Designing a minibinder against a predicted nucleotidyltransferase from Eubacteriales

One aspartate on a strand of the target meets three side chains of the starting binder at once: a tyrosine, a lysine and an arginine. The target is a predicted nucleotidyltransferase from Eubacteriales, or possibly one domain of it, and the binder is a helical protein of 68 residues. All structures and binding effects described here are computed, and none is measured.

Target sequence: MKIDESISFLEGTTKTFIAEKIQYLISRIPDLEYIILFGSYARTEQTIKSDIDLMAITSCIPDRLLRGDLCSEFDEENIDLVFYDIETFRNSECLLVSQVKKEGIVLWKKK

Starting binder sequence: NFERNYRPGESDYQYRKRNRRERRRQYEENGLEALAALREALRNSSDPRERLFIIRRIRQALRVMAAA

The predicted pose of the binder on its target:
């Protein structure tokens, strides 16, 4: 896994924290294809109070209960977790997806 | 029972981010009152998913209060 290389610009404890969350998401989401960091952390504009923004891109969107549980769990850790399936992400014209395509850092990619 | 107070044009992502920031501020400024309200909500909840949600909010509040 090349997570440490993708976020080498971040403080060491933050890198470890993000890496642990990524491994957790891999274990919980069977159809996971990408995890992308976006927002202030991806732009290197984060402060100590900034939320971490992660997008989980899947081949098949997880069911509502799994998504809700993961989002609630990550909210406790001040992480915004957003889900997209590959086709929706690729074809979307919404501002959020445009932002992620522009500034996003792929932290993990399947194989 | 979540109150959803969306602003014009605000996505679910933007709403969740703003809501969490407001909660964190409340915990920093009025943590004991926020915790009491959460404990009351937990006492009045019988739905397992709602109770888990409330427990996570209590943990978040305690963590913020400990760091203050």
């Amino acid at each position: 896994m090349k997570i440490d290389e993708s976020i080498s610009f971040l403080e060491g404890t933050t890198k470890t924290f993000i890496a642990e969350k990524i491994q957790y998401l891999i274990s919980r989401i069977p159809d996971l294809e990408y995890i992308i960091l976006f927002g202030s952390y991806a732009r290197t504009e984060q402060t100590i109070k900034s939320d971490i923004d992660l997008m989980a891109i899947t081949s098949c969107i997880p069911d509502r209960l799994l998504r809700g549980d993961l989002c609630s769990e990550f909210d406790e850790e001040n992480i915004d977790l957003v889900f997209y399936d590959i086709e929706t992400f690729r074809n979307s014209e919404c501002l959020l997806v445009s932002q992620v395509k522009k500034e996003g850092i792929v932290l993990w990619k399947k194989k | 029972n979540f109150e959803r107070n969306y602003r014009p044009g605000e996505s679910d992502y933007q709403y969740r981010k703003r809501n969490r920031r407001e909660r964190r501020r409340q915990y920093e400024e009025n943590g004991l009152e926020a915790l009491a309200a959460l404990r009351e909500a937990l006492r009045n909840s019988s739905d397992p998913r709602e109770r888990l949600f409330i427990i996570r909010r209590i943990r978040q509040a305690l963590r913020v209060m400990a760091a203050a």

That aspartate is the target's D80, which forms an acidic cluster with D51, D53 and D75 beside the hydrophobic F38, V82 and L96. The binder's first helix faces this region. Its third helix runs along a helical stretch of the target that includes L65, D69, S72, E73 and E76. Each step makes one mutation in the baseline, the best design up to that point.

Step 1. The mutation K17->M falls in the binder's first helix, where the lysine forms salt bridges with the target's D51, D53 and D80 and also lies against D80. The variant ranks far lower, and the baseline stays. No reliable binding arrangement emerges, so there are no new contacts to read. Methionine is roughly as long as lysine but uncharged, which suggests that filling the space is not enough among these carboxylates.

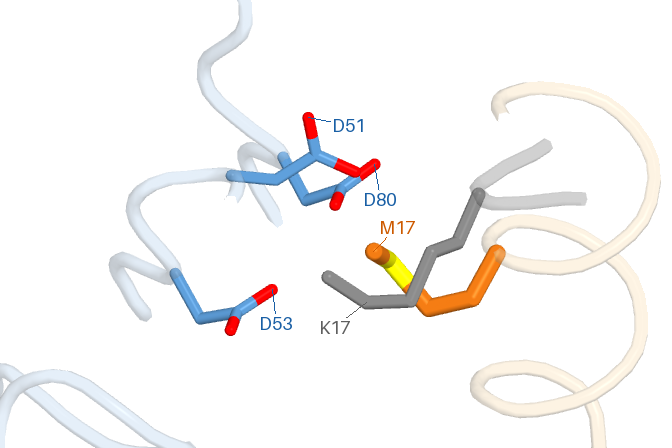
K17->M overlaid on the baseline pose near target D51, D53 and D80, with the old side chain gray, the new one orange and target residues blue. The close-ups each come from a single predicted structure, whose polar contacts are dashed; only those that persist from model to model count as bonds in the text.

Step 2. One turn along, R20->Q replaces an arginine that pairs with the target's D51, D75 and D80 and rests against D75 and N78. This is predicted to impair binding severely and is discarded. The model cannot place the variant with confidence. Glutamine can donate hydrogen bonds, but it is shorter and neutral, so it probably cannot hold three acidic groups as arginine's broad, charged guanidinium group does.

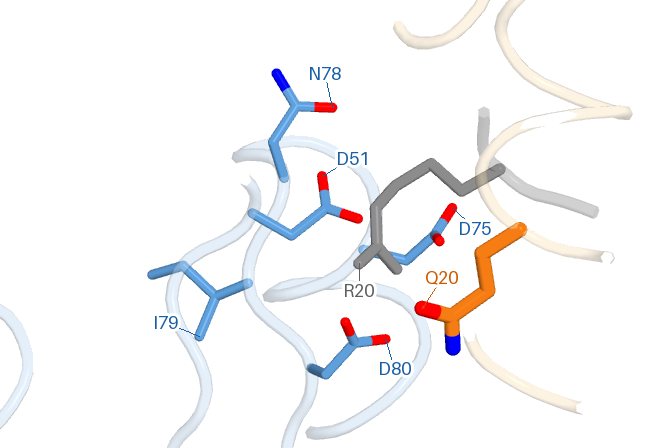
R20->Q overlaid on the baseline pose, with target D51, D75, N78 and D80.

Step 3. In the binder's third helix, F53->R exchanges a phenylalanine that leans on the target's S72. The mutation is predicted to be tolerated, with no real gain, so the baseline keeps phenylalanine. The arginine only grazes S72, and the binder's R56 loses its hydrogen bond to the backbone of target D69. The ring seems to contribute little, and an added positive charge brings no evident reward when it finds no acidic partner.

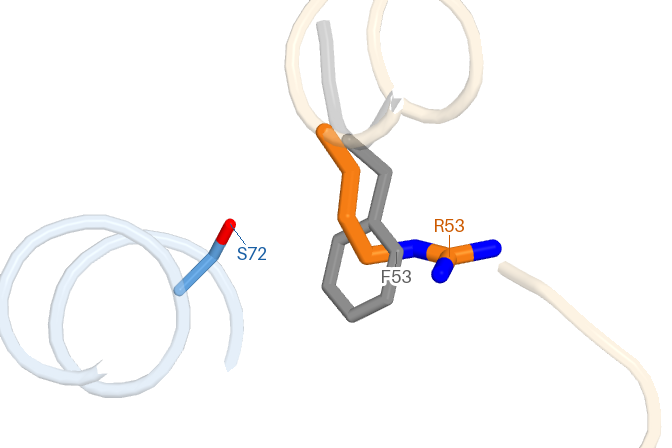
F53->R beside target S72.

Step 4. The mutation R56->Y sits in the same helix. The binder's arginine forms a salt bridge with target D69, hydrogen-bonds to the D69 backbone and to S72, and lies across S72, E73 and E76. Tyrosine is expected to hurt greatly and is not kept. The variant's position on the target becomes uncertain. A rigid ring with one hydroxyl offers bulk, but probably cannot reproduce the charge pairing and multiple hydrogen bonds of arginine.

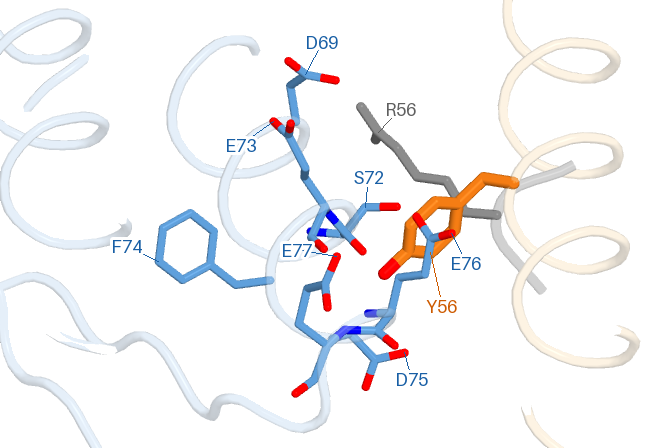
R56->Y overlaid on the baseline pose, with target D69, S72, E73 and E76.

Step 5. Back in the first helix, Y13->L alters a tyrosine that contacts the target's F38, D53, D80, V82 and L96 and hydrogen-bonds to D53. The variant ranks higher and becomes the baseline. Leucine keeps the contacts with F38, D80, V82 and L96 while giving up D53 entirely. A compact aliphatic side chain may fit this hydrophobic patch more comfortably. The lost hydrogen bond need not have been worth much, since both partners must shed water to form it.

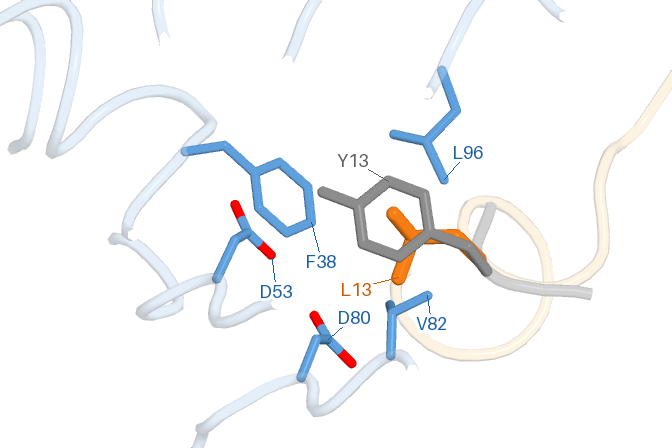
Y13->L among target F38, D53, D80, V82 and L96.

Step 6. With Q60->R, the third helix gives up a glutamine that hydrogen-bonds to the backbone of target D75 and lies against E76. The mutation is predicted to be very damaging, and glutamine stays. No dependable pose is found, so contacts cannot explain the result. Although arginine looks a natural partner for E76, the binder already has R56, R59 and R63 at that residue, and another positive charge may crowd or repel them.

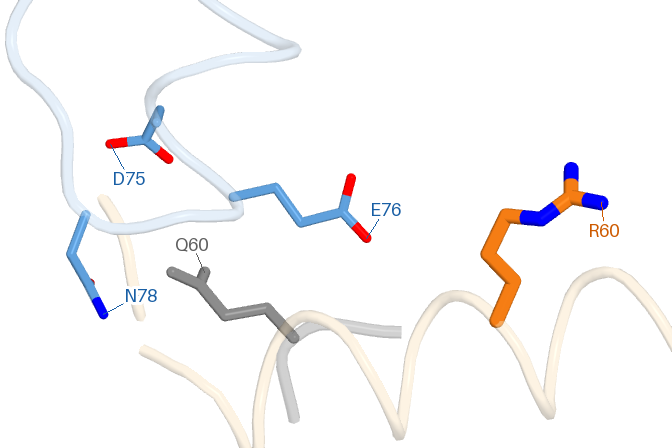
Q60->R overlaid on the baseline pose, with target D75, E76 and N78.

Step 7. The mutation K17->H returns to the binder lysine that bridges the target's D51, D53 and D80. It ranks far below the baseline and is dropped. The modelled complex is too uncertain to inspect. Histidine is shorter than lysine and mostly neutral at physiological pH, so it probably supplies neither the reach nor the steady charge that suits this cluster.

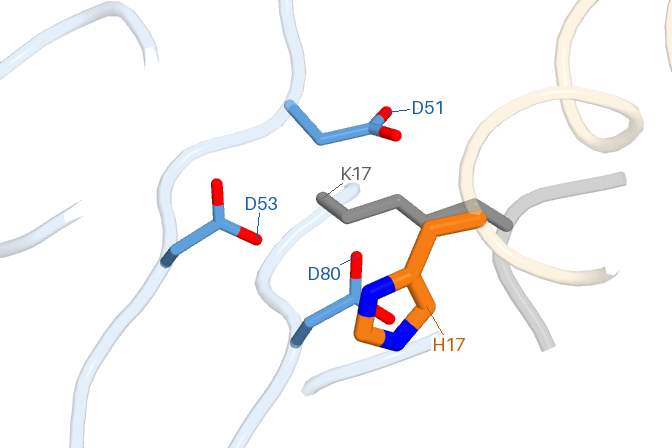
K17->H overlaid on the baseline pose, with target D51, D53 and D80.

Step 8. Further along the first helix, R23->S replaces an arginine whose only contact is a salt bridge to the target's D75. Serine is predicted to impair binding sharply, so the baseline is unchanged. The variant has no trustworthy placement. Serine is too small to span the same gap and also favors helices less than arginine does. Either could matter, and having few contacts evidently does not make a residue expendable.

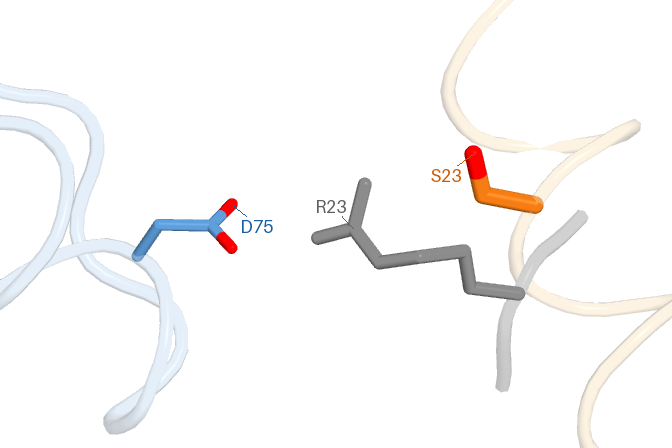
R23->S overlaid on the baseline pose, with target D75.

Step 9. Next, K17->N puts a small amide in place of the binder's lysine among target D51, D53 and D80. This is expected to hurt badly and is set aside. The model settles on no convincing arrangement. With methionine, histidine and asparagine all faring poorly, the simplest inference is that neither length nor polarity substitutes for a full positive charge here.

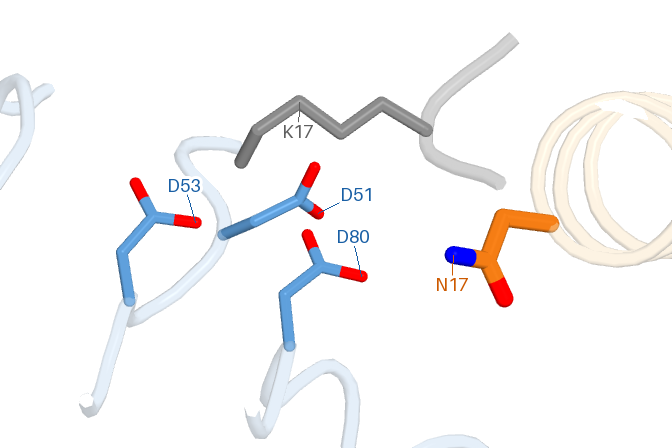
K17->N overlaid on the baseline pose, with target D51, D53 and D80.

Step 10. The mutation R20->E reverses the charge of the binder residue that pairs with target D51, D75 and D80. The result ranks much lower, and arginine remains. Its pose cannot be established. A glutamate here would face three like charges, but repulsion need not be the whole story: neutral glutamine also fares badly, so losing the salt bridges may be enough.

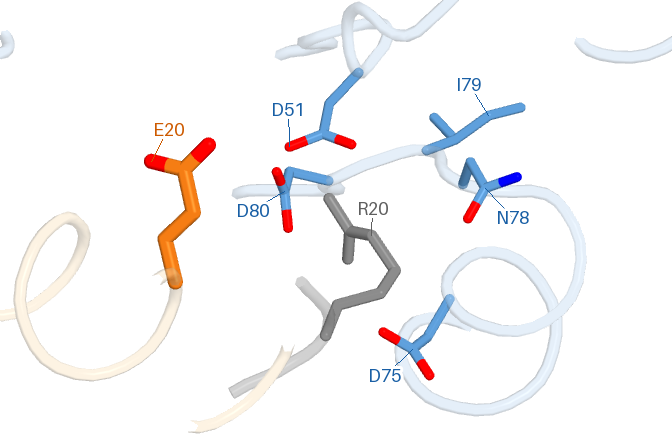
R20->E overlaid on the baseline pose, with target D51, D75, N78 and D80.

Step 11. In the third helix, R56->E changes the arginine that bonds to the target's D69 and S72 and lies over E73 and E76. The prediction is that this is highly damaging, and it is not adopted. No credible complex results. Glutamate cannot donate the hydrogen bonds that arginine does, and it would probably be repelled by the three acidic residues around it.

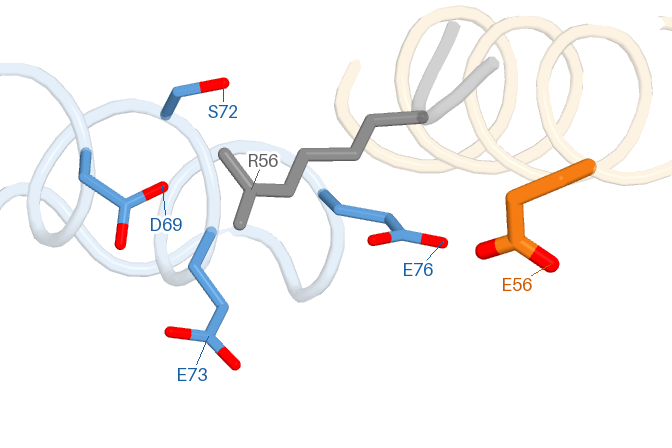
R56->E overlaid on the baseline pose, with target D69, S72, E73 and E76.

Step 12. Earlier in that helix, R49->E replaces a binder arginine that simply rests on the target's L65. Binding is predicted to be greatly impaired, and the baseline holds. The variant cannot be positioned reliably, and one packing contact hardly explains so large an effect. Arginine's long stem may cover L65 better, or the new negative charge may be unwelcome near target D69.

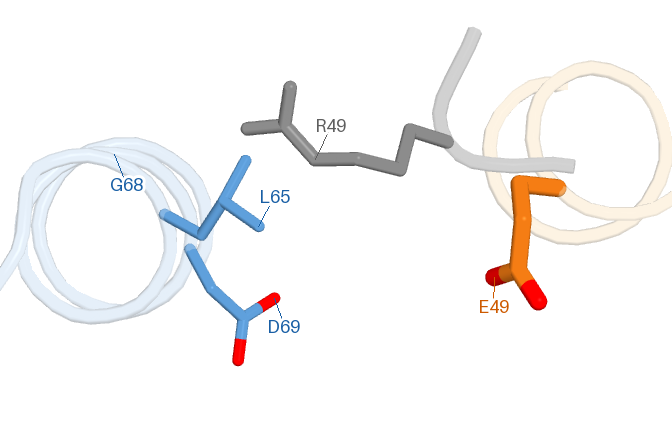
R49->E overlaid on the baseline pose, with target L65, G68 and D69.

Step 13. The mutation R20->Y brings an aromatic ring to the place where the binder's arginine meets target D51, D75, N78 and D80. It ranks far lower and is rejected. The binding geometry is left unresolved. Glutamine, glutamate and tyrosine differ widely in shape and chemistry, but all lack a positive charge, which is the likeliest common cause.

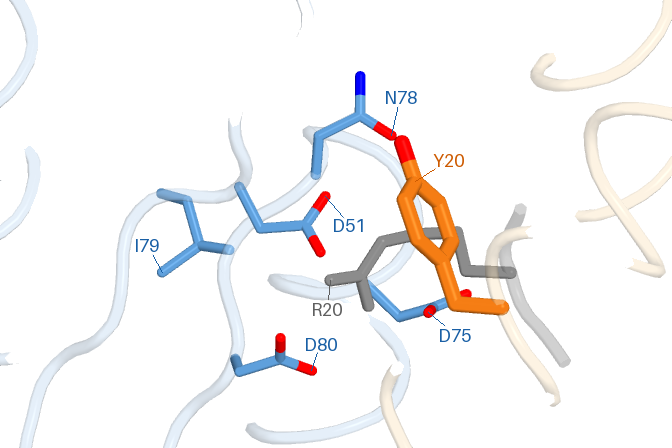
R20->Y overlaid on the baseline pose, with target D51, D75, N78 and D80.

Step 14. With R56->H, a small ring replaces the binder arginine spanning target D69, S72, E73 and E76. Histidine is expected to hurt substantially and is not carried forward. The model offers no firm placement. Like tyrosine and glutamate, histidine lacks a long, reliably positive side chain, and that seems to be what this acidic stretch prefers.

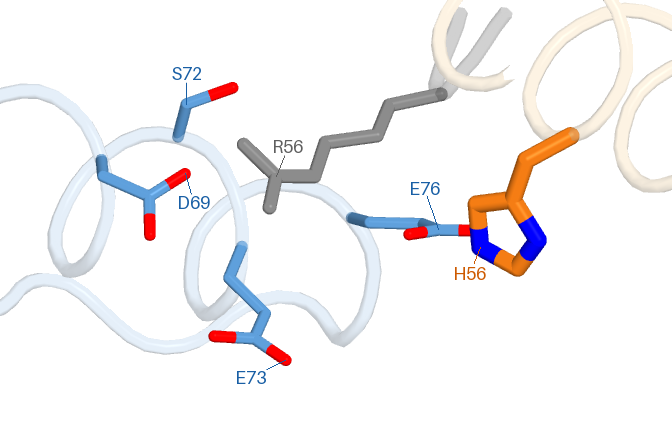
R56->H overlaid on the baseline pose, with target D69, S72, E73 and E76.

Step 15. The mutation N19->D changes an asparagine in the binder's first helix that has no persistent contact with the target. It is predicted to be strongly advantageous and joins L13 in the baseline. The aspartate makes no lasting contact either, so the interface does not explain the gain. One possibility is that it steadies this very positive helix by pairing with the binder's own R16 or R23, each about a turn away.

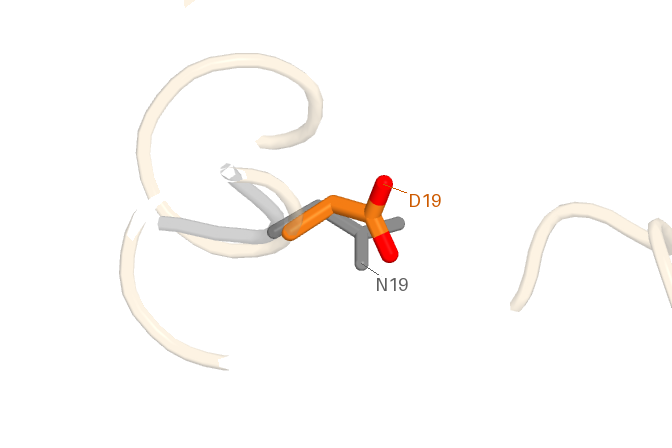
N19->D, with no target residue close enough to be drawn.

Step 16. One turn later, R23->V swaps out the binder arginine that forms a salt bridge with target D75. The variant ranks far lower, leaving the baseline as it is. No well-defined pose is obtained. Polar serine and hydrophobic valine are both short, neutral and weaker helix formers than arginine, so the lost bridge, a less stable helix or both could account for the two results.

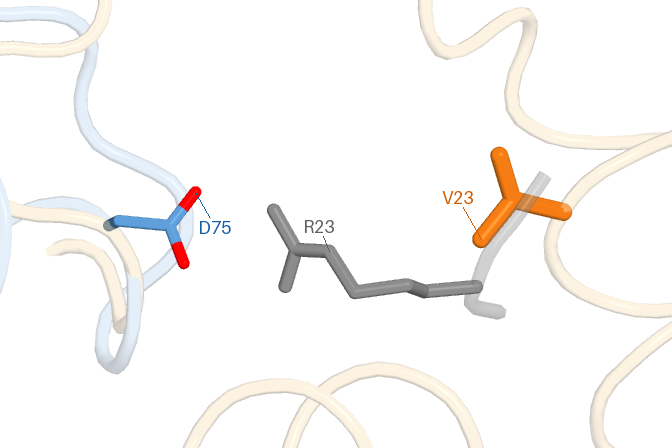
R23->V overlaid on the baseline pose, with target D75.

Step 17. Near the end of the third helix, R63->K replaces an arginine that forms a salt bridge with target E76 and hydrogen-bonds to its backbone. The ranking is essentially unchanged, and the baseline retains arginine. Lysine makes only glancing contact with E76 and E77. The specific bonds therefore seem dispensable, although a general attraction to these glutamates may still count, since both side chains are positive.

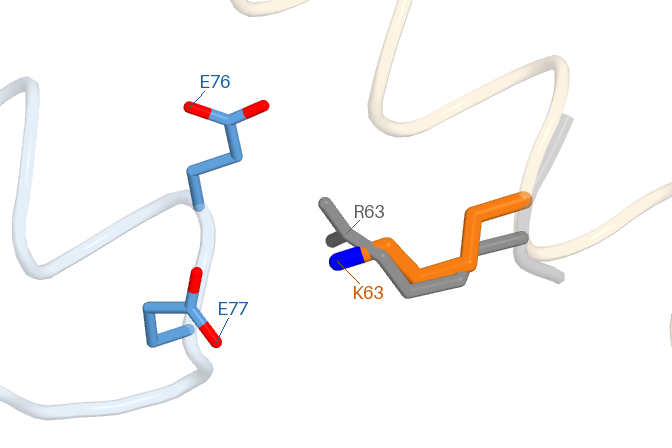
R63->K beside target E76 and E77.

Step 18. The mutation Q60->Y replaces the binder glutamine that touches target E76 and hydrogen-bonds to the backbone of D75. Tyrosine is predicted to improve binding and enters the baseline. It gives up the D75 bond, but lies against both E76 and N78 and hydrogen-bonds to N78. Elsewhere, the binder's R49 gains a hydrogen bond to the backbone of target L65. The ring probably helps by covering more surface without adding charge among the neighboring arginines, which would also fit the poor result with Q60->R.

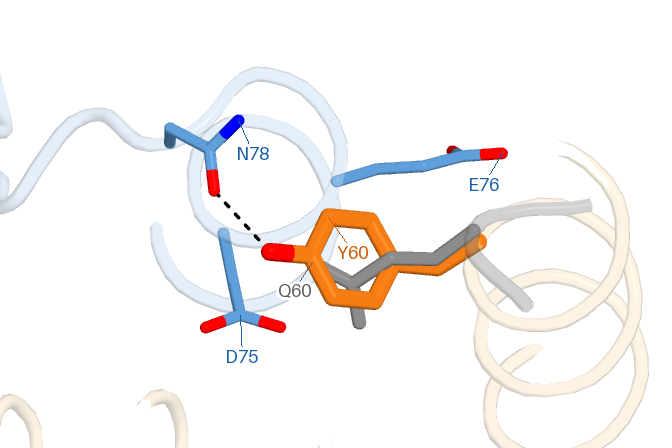
Q60->Y beside target D75, E76 and N78.

The best design overall carries Y13->L, N19->D and Q60->Y. It ranks far higher than the starting binder, and its interface is predicted with confidence.

Final binder sequence: NFERNYRPGESDLQYRKRDRRERRRQYEENGLEALAALREALRNSSDPRERLFIIRRIRYALRVMAAA

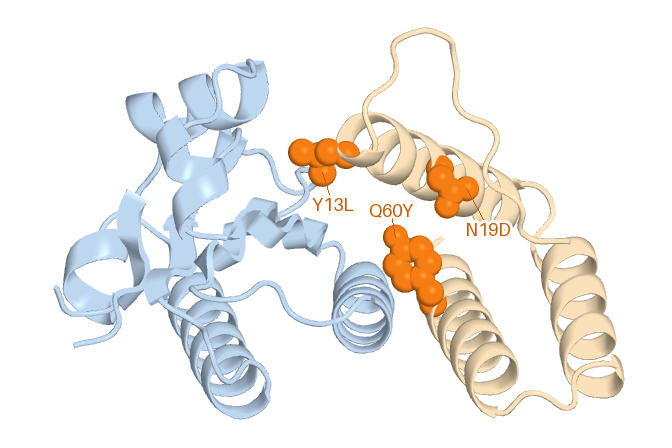
The final complex, with the target pale blue, the binder pale orange and the side chains that differ from the start as orange spheres.

For this target, the predictions favor long, positive side chains placed directly against its acidic residues. In the final model, the binder's K17 pairs with target D53 and D80, R20 with D51, D75 and D80, R23 with D75, and R56 with D69, while R49 holds target L65 through packing and a backbone hydrogen bond. Every replacement tried at these five positions is predicted to be very damaging, though none preserves a full positive charge. The binder's R16, R24 and R59 also make contacts, but their importance is untested.

Between the charges, the predictions favor a compact hydrophobic residue such as leucine at binder position 13, against target F38, V82 and L96, and a neutral, hydrogen-bonding ring such as tyrosine at 60, against E76 and N78. Aspartate is favored at binder position 19 for reasons the contacts do not reveal, and positions 53 and 63 each tolerate the one substitution tried. The changes to avoid are neutralizing or reversing the key charges and assuming that more arginine always suits an acidic surface: it brings no predicted gain at 53 and a large predicted loss at 60.